# Designing a minibinder against a helix-turn-helix domain protein

The target is a helix-turn-helix domain protein.

Target sequence: MAEKEYEGIGYRMNRFRCNKRMTRTDLSNVTGIPVDKIISYERGLELPTELEMLKISIVLEVHWDDIIFPGGRPQYV

Starting minibinder: SEELEDLKEFYERIKKVFDKLKKLIEEGEFSDEVKELFENMKQTKDVIRLIIKEAGGEIEESNKNFLEVARNKLIEYAGKLIELIKEEQ

Predicted structure:
């Protein structure tokens, strides 16, 4: 089911944004991503594009794989 | 545009700093903090390169706020890395 497919990623994105004390509008203004897209991403309805994910990661001061993976950065082999 | 050319010049300068830092980090053993900052610098530098590549002669308005943030972060990352590498050698 598409909504559940991305829920973990959206949840972590939301958590990181709130940790930075940024509203969705704040994130939208800095990244240039429309607020309705940020809402959709945080609800797990779709994924950001590669460029959008990178911009979000940079602004929120996390690595993109901290958003993608439930445990944060995976162990690299 | 003048803004795009300024961004390209910034990128070239940060790329030179990045390459020097990469060589230093590859030639030594450094803390997880150094490695994390280096990866952050790489990611941020690469996003700026992608924005330059996709620009059609001028910077899209939607990217201007992000680029201000990204440039400031790159300067910060470079400064912290130089400081930490000096301390850890």

All structures and binding effects described here are computed predictions, not experimental findings.

## The rim of the site and the start of helix 3

The first mutant carries E36Q, in the binder's helix 2, where Glu36 forms a salt bridge with target Arg73. The replacement is computed to be about neutral. Gln36 makes no lasting contact with the target, which suggests that the salt bridge contributes little. The starting sequence remains the working design, the best so far and the one on which each mutant is built and judged.

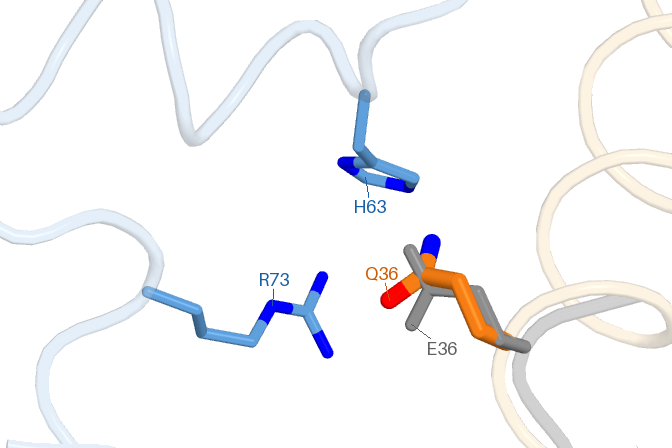
E36Q near target His63 and Arg73, with the old side chain in gray, the new one in orange and target residues in blue. In every panel, a dashed line is a polar contact in that particular model; only those that persist from model to model count as bonds in the text.

F66D alters a helix 3 residue that lies against target Lys55, Ile58 and Val59 and shares a backbone hydrogen bond with target Val30. This mutant comes out far behind in the prediction and is dropped. No reliable bound arrangement emerges for it. Aspartate probably fails because it removes a large nonpolar side chain and brings a charge into a mostly hydrophobic patch.

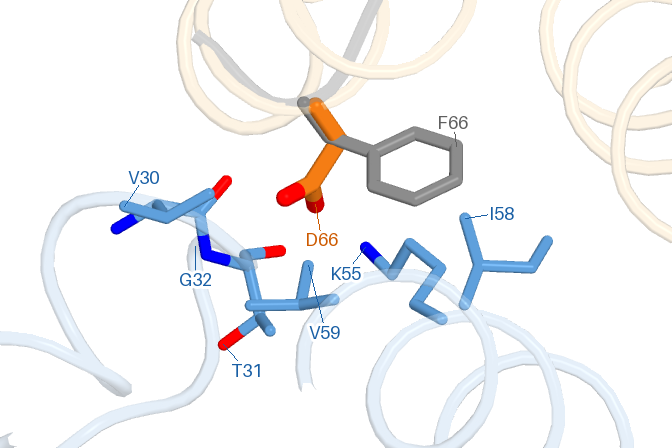
F66D laid onto the earlier design's pose, with target Val30, Thr31, Gly32, Lys55, Ile58 and Val59.

Nearby in helix 3, S62T replaces a serine that only grazes target Thr31 and Gly32. Predicted binding is essentially unchanged, and Ser62 stays. Threonine brushes the same residues and also target Lys55, apparently too lightly for its extra methyl group to matter.

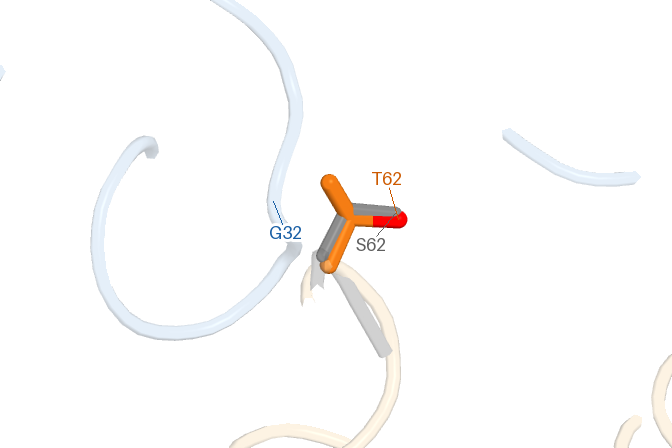
S62T beside target Gly32.

## Positions outside the interface

I82E lies farther along helix 3, where Ile82 has no persistent contact with the target. The mutant is expected to be a stronger binder and becomes the working design. Glu82 does not engage the target either, so the contacts do not explain the gain. An effect on the binder's own fold or overall charge is possible.

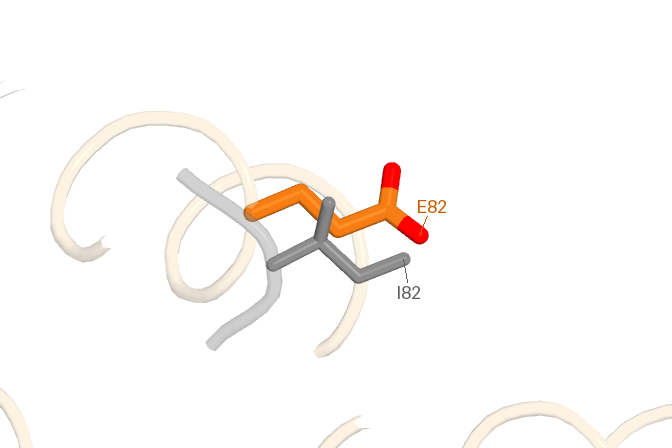
I82E, with no target residue close enough to be drawn.

In helix 2, D32N changes another residue that stands clear of the target. It comes out level in the prediction and is not kept. Asn32 is equally uninvolved, and the lost negative charge seems unimportant here.

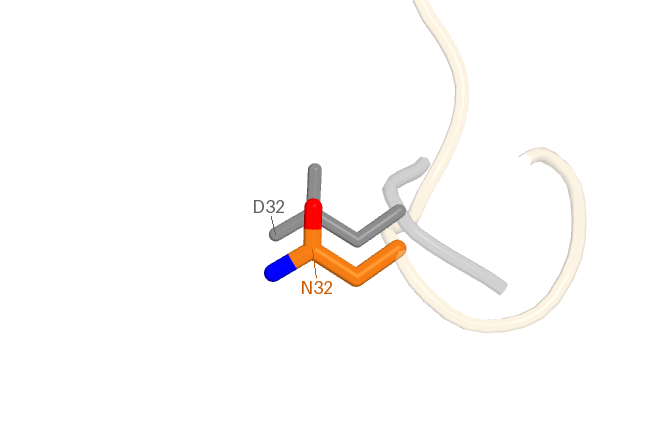
D32N, with no target residue within drawing range.

## The hydrophobic face of helices 2 and 3

The binder's Ile51, in helix 2, makes only a glancing contact with the target's Leu51. Its replacement, I51T, is computed to be strongly unfavorable, and isoleucine is retained. The mutant cannot be placed on the target with confidence. So light a contact hardly accounts for this, but the smaller, more polar threonine may weaken the packing that holds the binding face in shape.

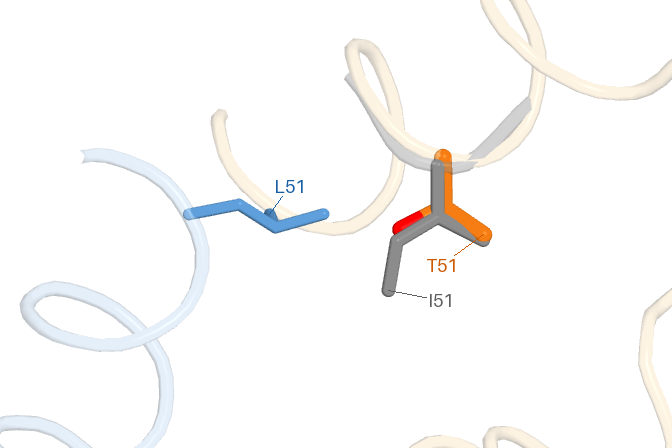
I51T next to target Leu51.

V69E changes a helix 3 valine that rests on target Val30. A weaker binder is expected, so Val69 stays. Glu69 still reaches Val30, and the likely cost is chemical: a carboxylate beside a nonpolar side chain gives up some contact with water and finds no partner in return.

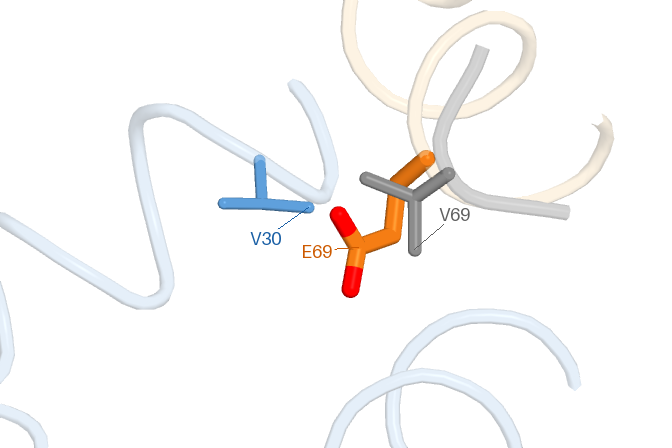
V69E beside target Val30.

Val47, in helix 2, sits against target Leu54 and Ile58. The V47M mutant falls far behind in the prediction and is discarded. Met47 contacts target Leu51, Lys55 and Ile58 but leaves Leu54. Elsewhere, binder Lys73 gains packing against target Glu61, while binder Glu39 loses target His63. The long side chain probably needs more room than this position offers and shifts the fit, so touching more residues is no guarantee of improvement.

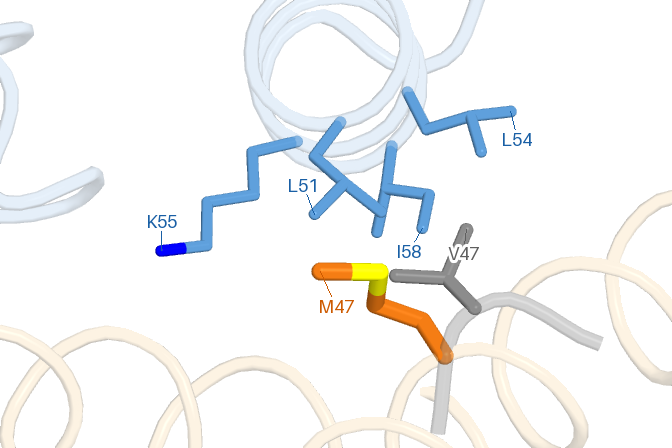
V47M among target Leu51, Leu54, Lys55 and Ile58.

One helical turn earlier, T44R replaces a threonine that touches target Ile58. The mutant is expected to be a much weaker binder, and Thr44 is kept. Arg44 still meets Ile58, but helix 3 suffers: binder Asn65 and Val69 lose their packing against target Val30, and binder Lys73 loses its packing against Ile58. The bulky, charged arginine appears to push that helix away from the target.

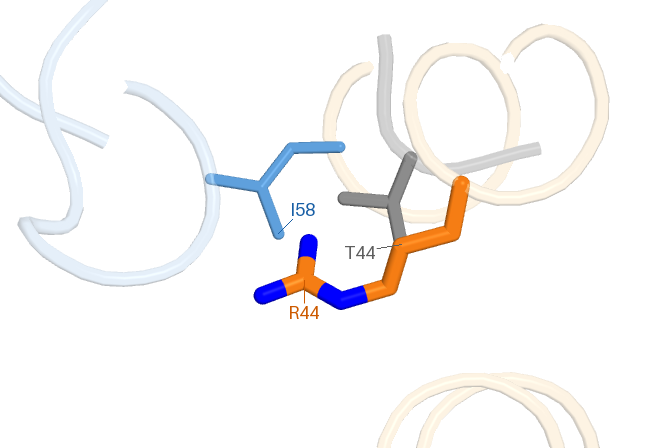
T44R against target Ile58.

L50M concerns a helix 2 leucine at the fringe of target Leu51 and Leu54. The prediction shows no real difference, and the working design keeps leucine. Met50 settles more fully against both target leucines, while binder Glu39 loses its contact with target His63. Either nonpolar side chain seems adequate here.

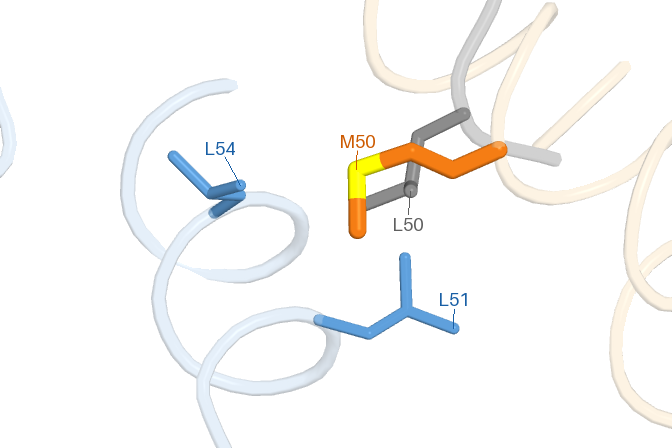
L50M with target Leu51 and Leu54.

## Helix 3 opposite target Lys55 and Ile58

The binder's Asn63 forms a hydrogen bond with target Lys55, and N63Q lengthens its side chain by one methylene group. The replacement is computed to be highly unfavorable and is rejected. Gln63 still bonds to Lys55, so the contacts do not explain the loss. The shorter amide may simply fit this end of the helix better.

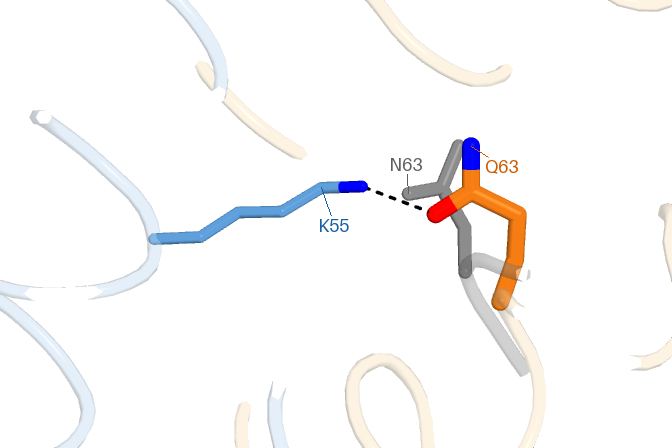
N63Q and target Lys55.

K73T replaces a lysine that lays its hydrocarbon stem against target Ile58 and forms a salt bridge with target Glu61. This mutant comes out behind in the prediction, so Lys73 remains. Thr73 holds no regular contact with the target, and binder Glu39 also loses target His63. Threonine presumably lacks both the reach and the charge that let lysine serve a nonpolar and an acidic neighbor at once.

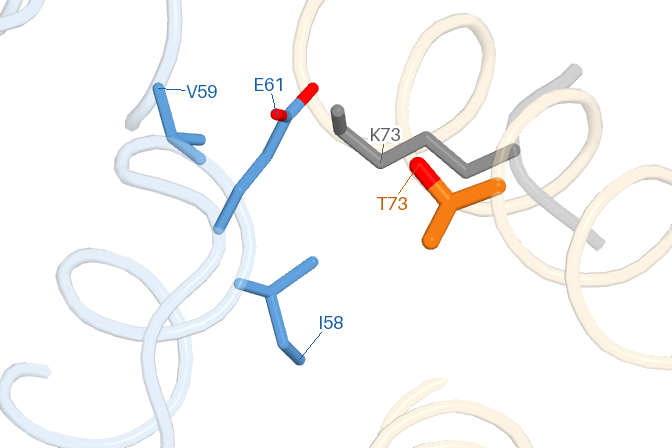
K73T near target Ile58, Val59 and Glu61.

F66M returns to the phenylalanine that contacts target Lys55, Ile58 and Val59 and bonds to the backbone of Val30. The mutant comes out ahead in the prediction, and Met66 joins Glu82 in the working design. Methionine preserves those interactions and adds target Thr31, although binder Val69 loosens from target Val30 and binder Glu39 from target His63. Unlike aspartate, methionine keeps the position hydrophobic, and its flexibility may help it follow the surface in this particular design.

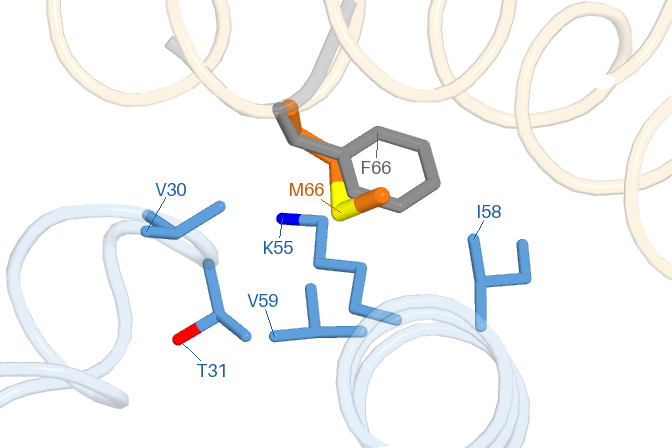
F66M with target Val30, Thr31, Lys55, Ile58 and Val59.

## Along the target helix from Leu51 to Val59

E54G removes the side chain of a helix 2 glutamate that just skims target Leu51. It is computed to be unfavorable, and Glu54 is retained. Gly54 has no consistent target contact. Because the original contact is so faint, glycine's tendency to destabilize helices is a plausible cause.

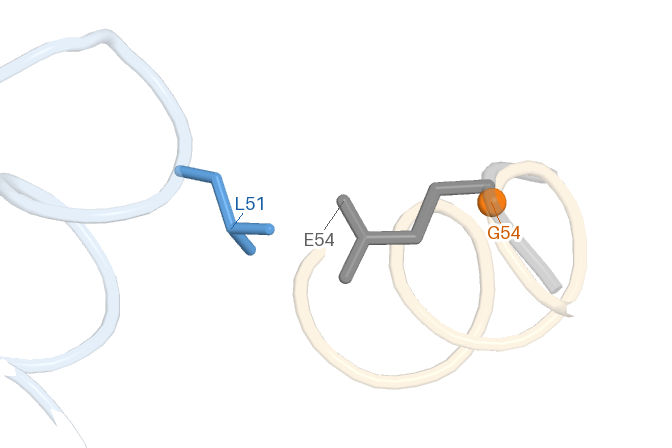
E54G near target Leu51.

In the working design, binder Val69 now only brushes target Val30 and Ile58. With V69L, the expected binding strength stays about the same, so valine is kept. Leu69 lies against target Val59, and binder Glu39 gains a salt bridge with target Arg73. Taken with V69E, this suggests that nonpolar character matters more here than exact shape.

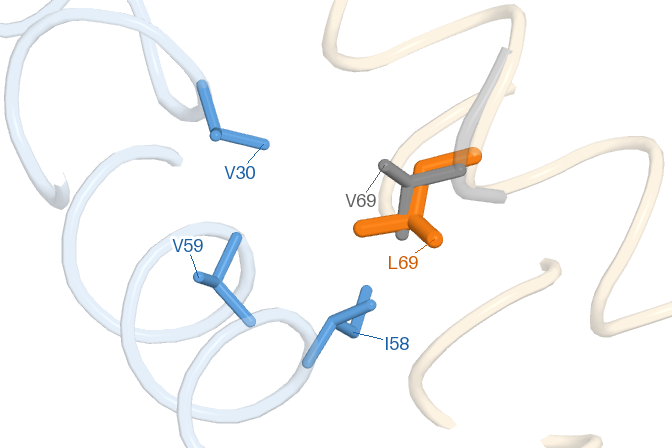
V69L with target Val30, Ile58 and Val59.

V47A shortens the helix 2 valine that contacts target Leu54 and Ile58. The replacement is computed to be favorable, and the working design now carries Ala47, Met66 and Glu82. Alanine keeps only the Leu54 contact, but binder Ile51 now packs against target Lys55. A smaller side chain probably lets helix 2 seat more closely, which would also explain why methionine does so poorly at this position.

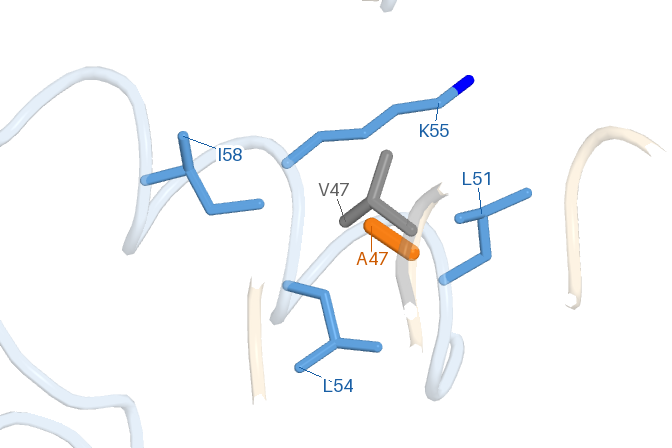
V47A among target Leu51, Leu54, Lys55 and Ile58.

## Contacts with the target backbone

Q43M changes a helix 2 glutamine that, in the working design, contacts target Ile58, His63 and Trp64 and hydrogen bonds to the backbone of Val62 and Trp64. The mutant is expected to be a weaker binder and is set aside. Met43 touches target Leu54, Ser57, Ile58 and His63, but the hydrogen bonds are gone, and binder Glu39 no longer rests on target Arg73. Added nonpolar contact apparently cannot replace an amide that satisfies the target's backbone.

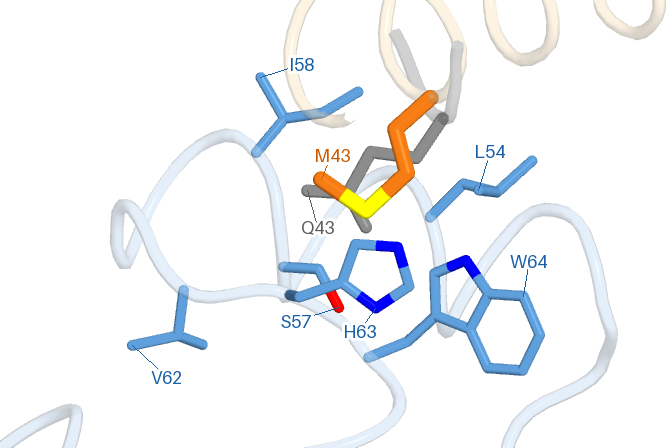
Q43M with target Leu54, Ser57, Ile58, Val62, His63 and Trp64.

M66F restores the original residue at a position where methionine contacts target Thr31, Lys55, Ile58 and Val59 and shares a backbone hydrogen bond with Val30. The two designs come out roughly even in the prediction, and Met66 stays. Phe66 keeps all of these interactions except the one with Thr31, while binder Ile51 loses target Lys55. Methionine's earlier advantage is therefore uncertain, or depends on surroundings that have changed with Ala47.

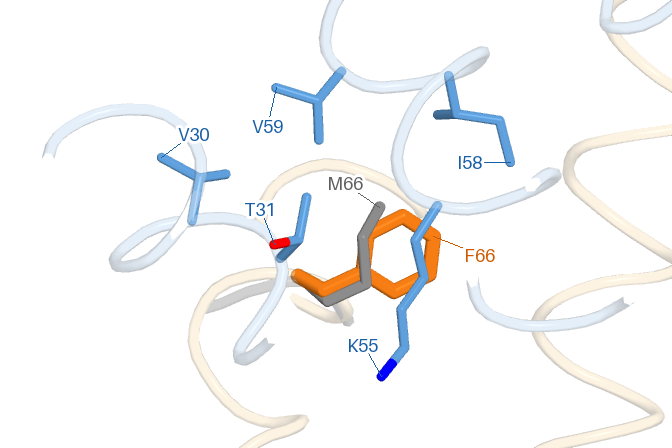
M66F with target Val30, Thr31, Lys55, Ile58 and Val59.

## What the target asks of a binder

The best design overall combines V47A, F66M and I82E. It comes out far ahead of the starting minibinder in the prediction, and its interface is modelled with confidence.

Final sequence: SEELEDLKEFYERIKKVFDKLKKLIEEGEFSDEVKELFENMKQTKDAIRLIIKEAGGEIEESNKNMLEVARNKLIEYAGKLEELIKEEQ

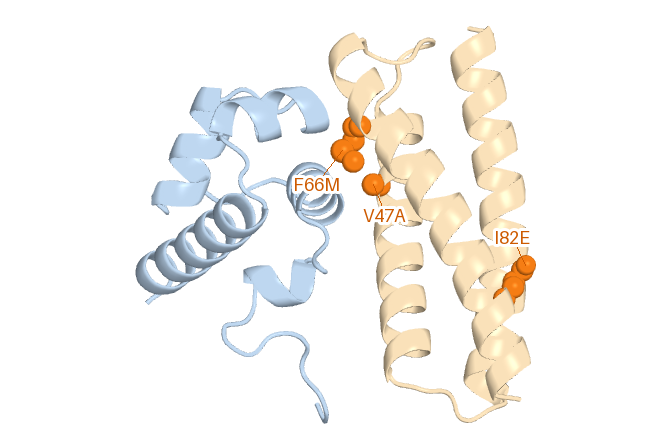
The whole final complex, with the target in pale blue, the binder in pale orange and the side chains that differ from the start as orange spheres.

The predictions favor a close, largely nonpolar fit of binder helices 2 and 3 against target Val30, Leu51, Leu54, Ile58 and Val59. Binder position 66 calls for a large hydrophobic side chain, either methionine or phenylalanine. Position 47, facing target Leu54, does best with the small alanine, and position 44, facing target Ile58, with threonine rather than arginine. Isoleucine is preferred to threonine at binder position 51, while position 50 accepts leucine or methionine and position 69 valine or leucine.

Around this core, the predictions favor polar side chains of the right length: binder Gln43 for the backbone of target Val62 and Trp64, Asn63 for target Lys55, and Lys73 for target Glu61 and Ile58. Binder Asn65 also bonds to the backbone of target Asn29, though no mutant tests it. The replacements at binder positions 32, 36 and 62 make little difference, and Glu82 is favored without touching the target.

In the binder, the changes to avoid on these predictions are acidic residues at 66 and 69, long side chains at 44 and 47, glycine at 54, a longer amide at 63, and the loss of the polar groups at 43 and 73.